The target is a DUF1831 domain-containing protein from Lactobacillaceae.

Target sequence: MAHLTDQVTGDEQKYTLSPNIKKYSLKDVGFVETNNGNFLFDRPIGDSPYDAKFKLKISIAKDLDKLKMSVTDMTGMTDINISKLKDTDAMIELYQYILDDFIKREILVKN

Starting nanobody, numbered sequentially along the chain: QVQLVESGGGLVQPGRSLRLSCAASGYTLSDADVAWYRQAPGKQRELVASISSDGITNYADSVKGRFTISRDNGKNTVYLQMNSLKPEDTAVYYCNVEFPFYWGQGTQVTVSS

Predicted complex (target, then binder):
Amino acid sequence: MAHLTDQVTGDEQKYTLSPNIKKYSLKDVGFVETNNGNFLFDRPIGDSPYDAKFKLKISIAKDLDKLKMSVTDMTGMTDINISKLKDTDAMIELYQYILDDFIKREILVKN
Amino acid sequence: QVQLVESGGGLVQPGRSLRLSCAASGYTLSDADVAWYRQAPGKQRELVASISSDGITNYADSVKGRFTISRDNGKNTVYLQMNSLKPEDTAVYYCNVEFPFYWGQGTQVTVSS
Repeated sequence: MAHLTDQVTGDEQKYTLSPNIKKYSLKDVGFVETNNGNFLFDRPIGDSPYDAKFKLKISIAKDLDKLKMSVTDMTGMTDINISKLKDTDAMIELYQYILDDFIKREILVKN
Repeated sequence: QVQLVESGGGLVQPGRSLRLSCAASGYTLSDADVAWYRQAPGKQRELVASISSDGITNYADSVKGRFTISRDNGKNTVYLQMNSLKPEDTAVYYCNVEFPFYWGQGTQVTVSS
């Protein structure tokens, strides 16, 4: 269904779960498995690891059939529109680097 | 915007019961994996009970037979019925949706004479 594809608010690029996705790849790149088998990637992002102001949150359901992507504030609950941020070139570069790695590892594909 | 709101906490004497509620807005709980966690002062947050999207429940050993997790899809709410409460159950109780990963703010349960 339409739950396989998502995008971060403010990013025009959509991403879809790779048909080749494997659970071990998720763990290798830092996803944490929840009690019921869902997967969460939750990484602080910013222009410095010591001054991160946002989180990249990527959630994948236990059956590897649903994807949710967001950049949030530090609470993880409020979505941030990345197109409205200023002076965040290094953060955007890190964000893109992470997603490119997920594509290389066959977790995501570009739509 | 998604919110999880816990309610039903309070001060209660040992042996009594409380029913916690976790109500969601902006998100539908009917096919969600939901868990209750608790954290007592100076301790790590621990799983108390969980209910999967398929209705499979799981309980920490310390609460088995006393606590029951349930779901009411008509009210978009998950409950934790806590019977035979002990002072050791004193904690802040948190509702968690595992996908896409949300926490509530917590509700205090205090069991004391």

All structures and binding effects described here are predicted by computation, and none has been measured.

The first step changes F to A at position 99, in the binder's CDR3, and is expected to hurt badly. In the starting design, which serves as the reference, F99 lies against target residues S59, I60, A61, K66, L67 and K68. Alanine leaves only a methyl group in place of the ring, and the model can no longer place the binder with confidence. With the rest of CDR3 as it stands, the pose appears to depend on that ring.

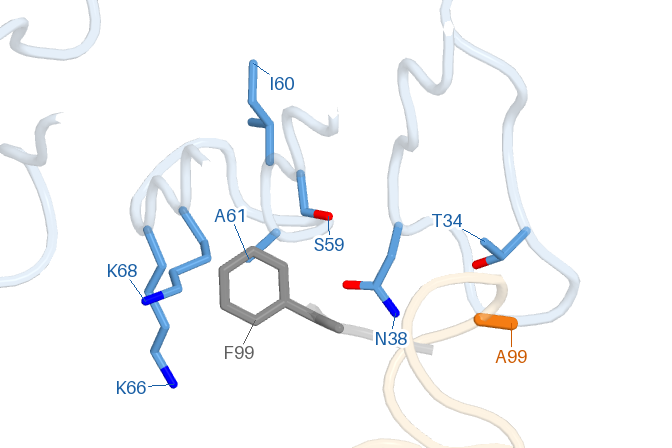
F to A at position 99, with the variant laid onto the earlier pose near target S59, I60, A61, K66 and K68; the old side chain is gray, the new one orange and the target blue. In every panel, a dashed line is a polar contact in that particular model; the text follows the consensus of the predictions, so the two can differ.

Changing E to S at position 98, also in CDR3, makes the design far less likely to bind, by the model. E98 hydrogen bonds to the target's T34, N36 and N38 and to the backbone of N36, while resting against N35. A carboxylate on a long side chain can accept hydrogen bonds from several neighbors at once. Serine is probably too short to span this polar cluster, and no reliable pose emerges.

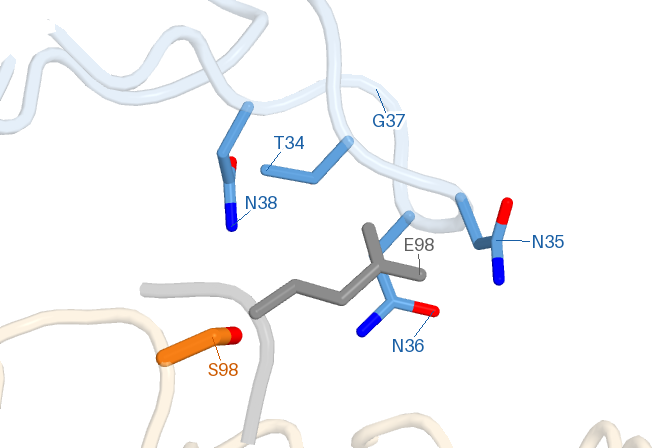
E to S at position 98, with target residues T34 through N38.

With S to F at position 50, in CDR2, predicted binding is essentially unchanged. The serine's hydrogen bond to target N35 gives way to a ring lying against N36. Elsewhere, binder Q1 meets target T78 and binder F101 meets target T34, but binder D33 loses its links to target N38 and K62, and binder S53 also lets go of K62. The new packing may simply offset the lost polar contacts. S50 stays.

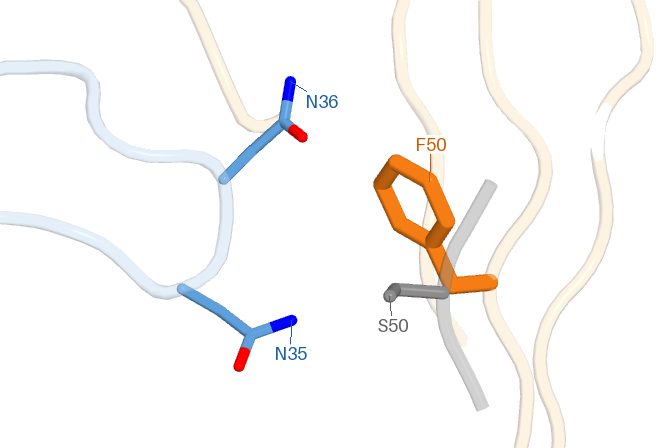
S to F at position 50, beside target N35 and N36.

The next step, F to L at position 99, is expected to give a much weaker binder. Leucine is hydrophobic too, but its branched shape differs from the flat ring that covers the target's S59 to A61 and K66 to K68. The variant has no dependable pose, suggesting that hydrophobicity alone cannot stand in for phenylalanine in this arrangement of the loop.

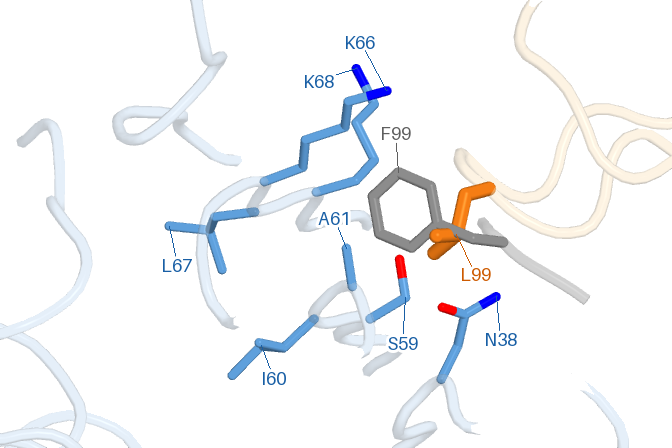
F to L at position 99, among target N38, S59 to A61 and K66 to K68.

Predicted binding is sharply reduced by P to D at position 100. This CDR3 proline sits against target K68, and its backbone hydrogen bonds to target S59. An aspartate might seem a natural partner for the lysine, yet the model settles on no clear complex. Proline restricts the backbone, so a plausible explanation is that it holds CDR3 in a shape the target accepts.

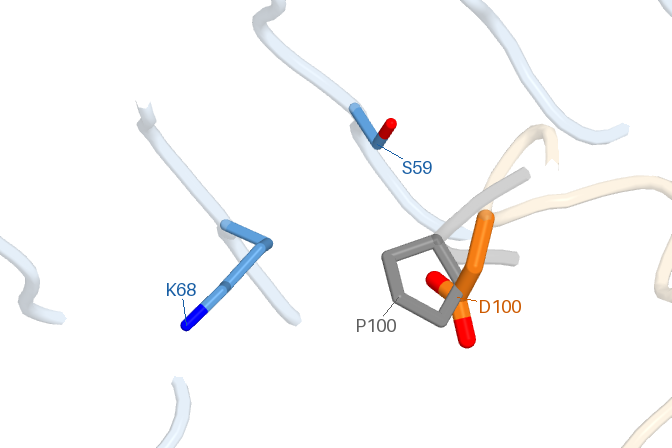
P to D at position 100, with the variant laid onto the earlier pose near target S59 and K68.

One residue further along CDR3, F to L at position 101 is expected to help. F101 rests on target L40 and makes a backbone hydrogen bond to target K57. L101 keeps both, also packs against D42 and K57, and adds a backbone hydrogen bond to S59. The smaller side chain may let the loop settle closer to the target's strand.

The effects spread to other binder residues: N58 now touches target N35, E98 reaches target L40, and W103 hydrogen bonds to target D42. Meanwhile, hydrogen bonds are lost from binder S50 to target N35, from S53 to K62, and from E98 to the backbone of N36. The L101 design becomes the reference.

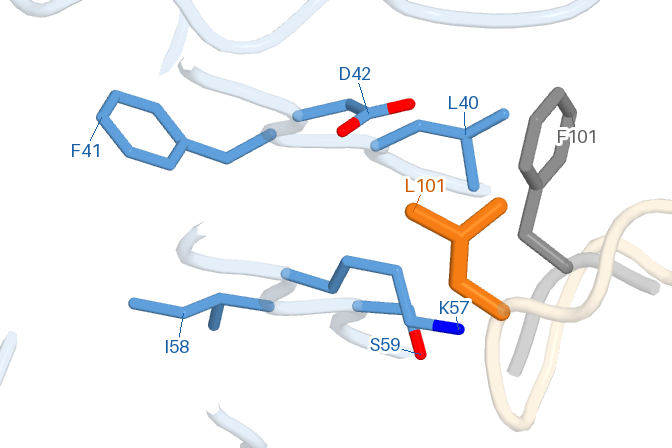
F to L at position 101, with target L40 to D42 and K57 to S59.

In CDR1, G to S at position 26 leaves predicted binding about where it was. Neither residue makes a lasting contact with the target, so the added hydroxyl has no evident partner there. The reference keeps G26.

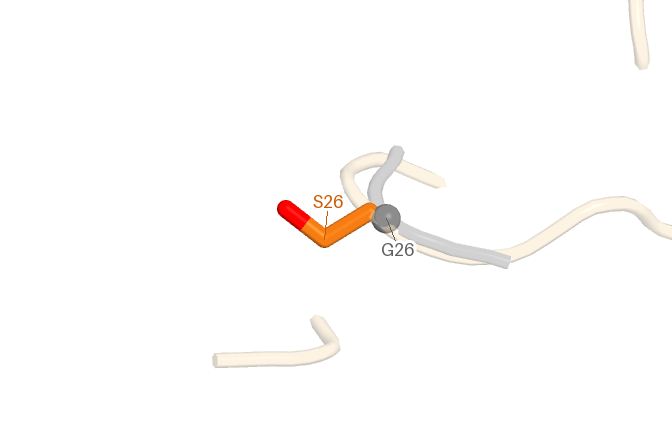
G to S at position 26, with no target residue close enough to be drawn.

Changing Y to F at position 102, in CDR3, is expected to make little difference. Y102 only grazes target K57, and F102 has no persistent contact. The change removes the hydroxyl while keeping the ring, so the hydroxyl seems to contribute little in this pose. Y102 is retained.

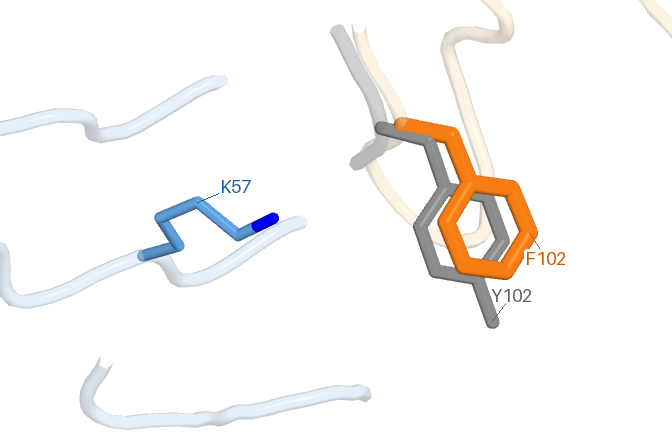
Y to F at position 102, near target K57.

The step from N to D at position 58, in CDR2, is expected to hurt considerably. Binder N58 leans on target N35, and D58 forms a hydrogen bond with that same residue. This looks like a gain, so the contacts do not explain the outcome. One possibility is that the new charge costs more to remove from water than the hydrogen bond repays.

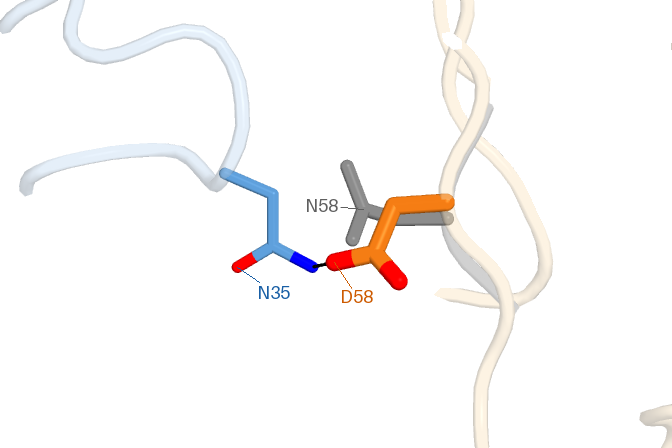
N to D at position 58, beside target N35.

F to A at position 99 is now tried on the reference carrying L101, and predicted binding is greatly improved. The ring's contacts with target S59 to A61 and K66 to K68 disappear, A99 sits against target N38, and the binder shifts. In the new pose, Y27 of CDR1 packs against target H3 and K66, and framework residue R45 hydrogen bonds to the backbone of target T75. Binder N58 leaves target N35, while E98 loses its packing on N36 and N38 but still hydrogen bonds to them.

This same change is strongly unfavorable in the first step, and the two backgrounds differ only at position 101. A reasonable inference is that L101 supports the loop well enough for it to do without the ring, whose removal then opens a better fit. A change rejected in one background can therefore be worth revisiting after a neighbor changes. The design with A99 and L101 becomes the reference.

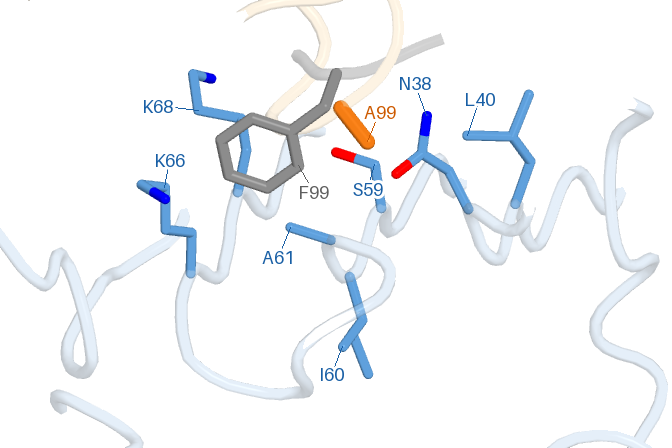
F to A at position 99, with target N38, L40, S59 to A61, K66 and K68.

After S to R at position 52, in CDR2, the design is much less likely to bind, by the model. S52 only brushes target N36. R52 finds no stable partner, and the binder adopts a different pose. Although the serine makes little contact, there may be no room for a larger residue in the reference arrangement.

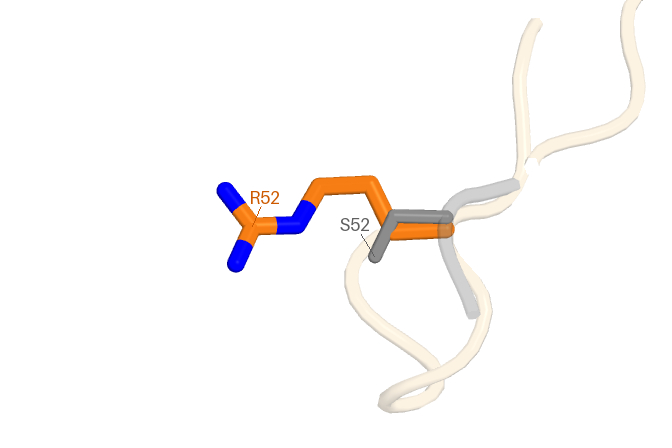
S to R at position 52, with the old binder laid onto the new pose and no target residue close enough to be drawn.

S to K at position 52 is expected to produce a far weaker binder. Lysine, like arginine, puts a long, positively charged side chain where the serine lightly meets target N36. This time the placement of the binder is uncertain altogether, which is consistent with a site that tolerates little extra bulk.

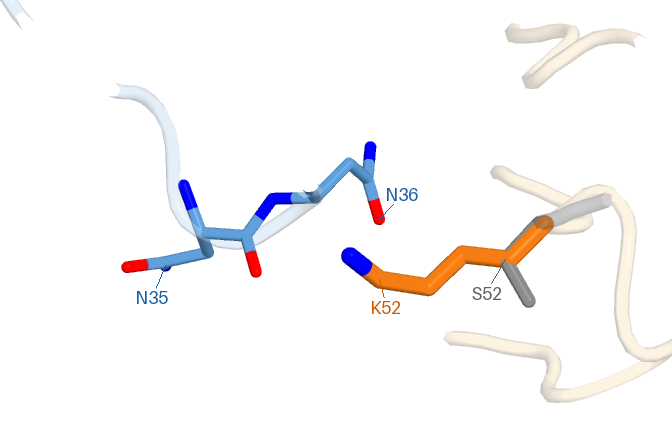
S to K at position 52, with the variant laid onto the earlier pose near target N35 and N36.

With D to E at position 33, in CDR1, predicted binding falls steeply. D33 lies against target N36, hydrogen bonds to N38 and forms a salt bridge with K62. Glutamate keeps the charge but carries it one carbon further out, and the model finds no convincing pose. These contacts probably require the carboxylate at just the distance aspartate provides.

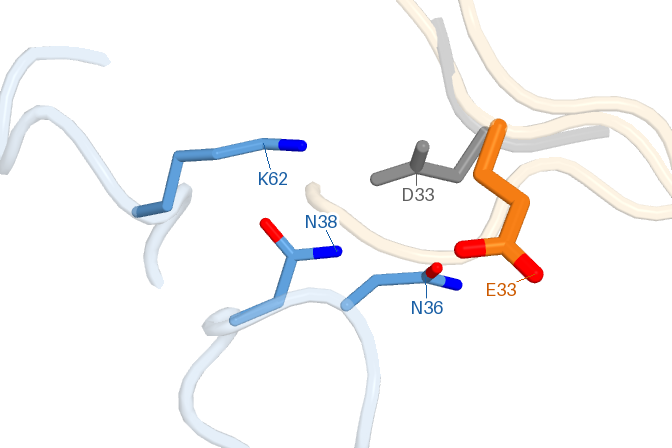
D to E at position 33, with the variant laid onto the earlier pose near target N36, N38 and K62.

Nearby in CDR1, D to Q at position 31 is expected to do substantial harm. D31 has no consistent contact with the target, yet the Q31 variant lacks a trustworthy pose. Direct contacts offer no explanation. The aspartate might shape its loop or provide a longer-range attraction to the target's lysines, but both ideas are conjecture.

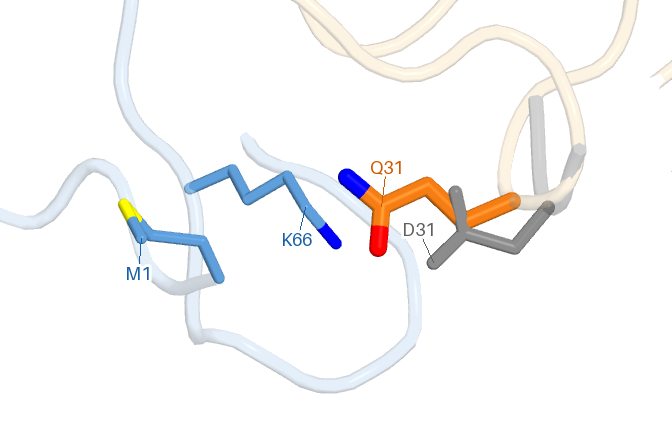
D to Q at position 31, with the variant laid onto the earlier pose near target M1 and K66.

Changing S to D at position 52 greatly reduces predicted binding. Where the serine just skims target N36, D52 packs against it and hydrogen bonds to target N38. These contacts belong to a different pose, however, so they cannot simply be added to those of the reference. A residue can gain partners while the interface as a whole fares worse.

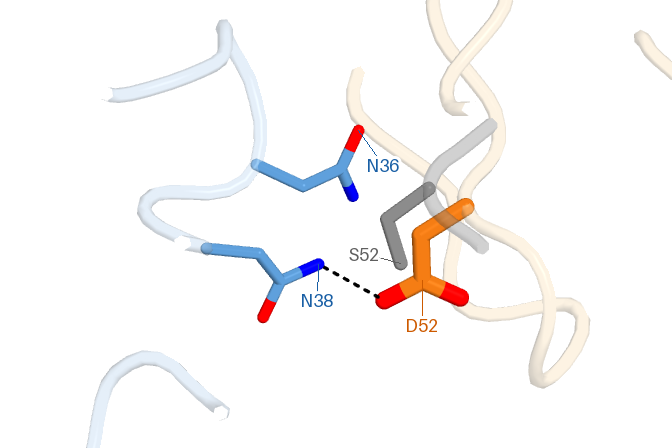
S to D at position 52, with the old binder laid onto the new pose near target N36 and N38.

The model makes binding far less likely with Y to F at position 27. In the reference, this CDR1 tyrosine lies against target H3 and K66. Phenylalanine preserves the ring, but the binder no longer has a well-defined position. The hydroxyl therefore seems to matter, perhaps because it suits these polar surroundings, although no specific hydrogen bond to the target accounts for it.

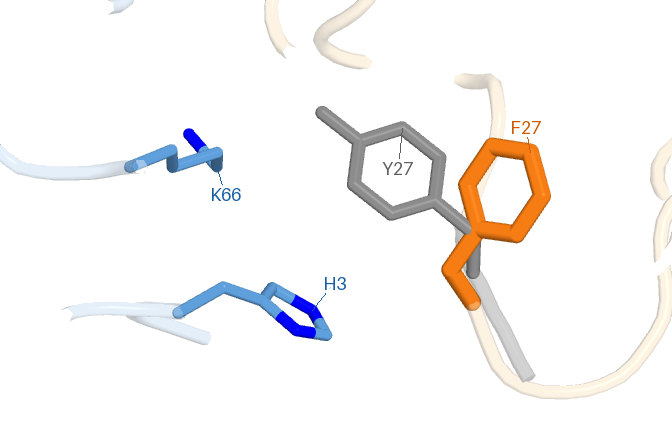
Y to F at position 27, with the variant laid onto the earlier pose near target H3 and K66.

Y to D at position 102 is expected to hurt severely. Since the shift in pose, Y102 has rested against target K68, and an aromatic ring is a good surface for a lysine's hydrocarbon stem. Aspartate offers an opposite charge but little such surface, and no credible complex results. Given that phenylalanine is tolerated in the earlier pose, the ring is probably the useful feature.

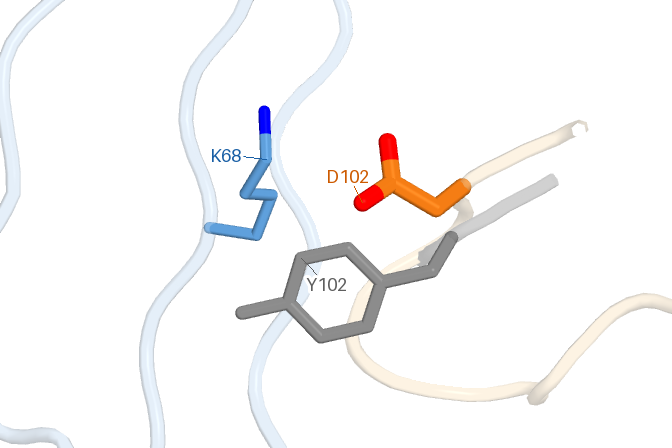
Y to D at position 102, with the variant laid onto the earlier pose near target K68.

Predicted binding is much reduced by S to T at position 52. Both residues make only glancing contact with target N36, so the contacts do not reveal why. Threonine adds just a methyl group, but its branching may crowd neighbors or strain CDR2. Positive, negative and neutral replacements all fare poorly here, and all are larger than serine.

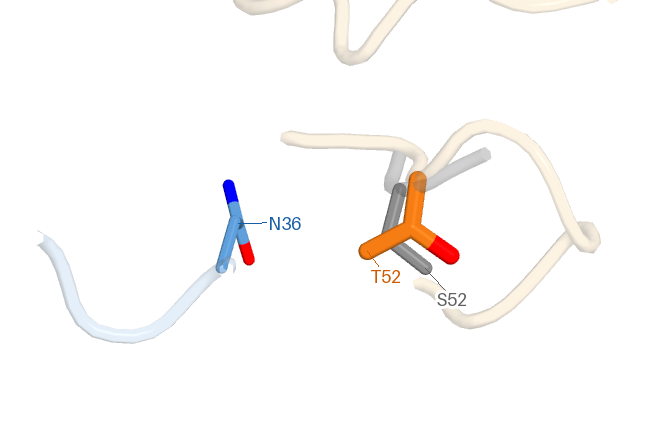
S to T at position 52, beside target N36.

The best design overall carries F to L at position 101 and F to A at position 99. It is expected to be a much stronger binder than the starting nanobody, and its interface is modelled with confidence.

Final sequence: QVQLVESGGGLVQPGRSLRLSCAASGYTLSDADVAWYRQAPGKQRELVASISSDGITNYADSVKGRFTISRDNGKNTVYLQMNSLKPEDTAVYYCNVEAPLYWGQGTQVTVSS

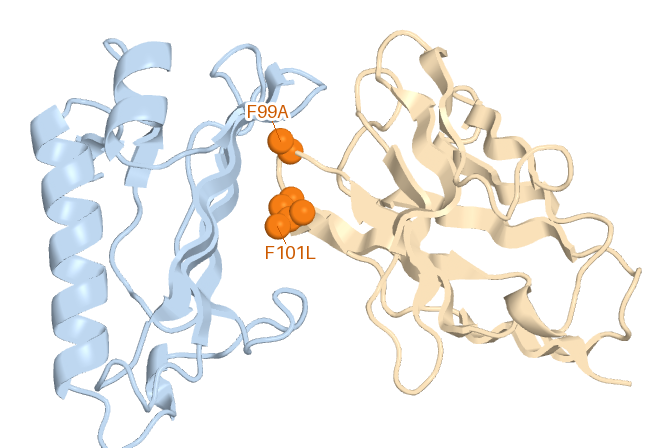
The whole final complex, with the target in pale blue, the binder in pale orange and the side chains that differ from the start as orange spheres.

Against this target, the predictions favor precisely placed acidic side chains at the polar patch formed by T34, N36, N38 and K62. Binder E98 hydrogen bonds to T34, N36 and N38, while binder D33 engages N38 and pairs with K62, which binder S53 also contacts. Shortening E98 to serine or lengthening D33 to glutamate is strongly disfavored.

In CDR3, the model prefers a small A99 against target N38 together with L101, which packs on target K57 and makes a backbone hydrogen bond to S59. Alanine is favored only with that leucine in place. The binder's P100 and Y27 rest on target K66, Y27 also meets H3, and Y102 covers K68, so the predictions support a proline, a full tyrosine and an aromatic ring at those respective positions. The framework contributes as well: R45 bonds to the backbone of target T75 and joins Y94 and W103 around target M77, though these binder positions are untested.

The predictions argue against putting aspartate at binder positions 58, 100 or 102, even with a lysine or hydrogen bond partner nearby. They also favor keeping D31 and the small S52, which make little or no contact with the target yet tolerate none of the replacements tried.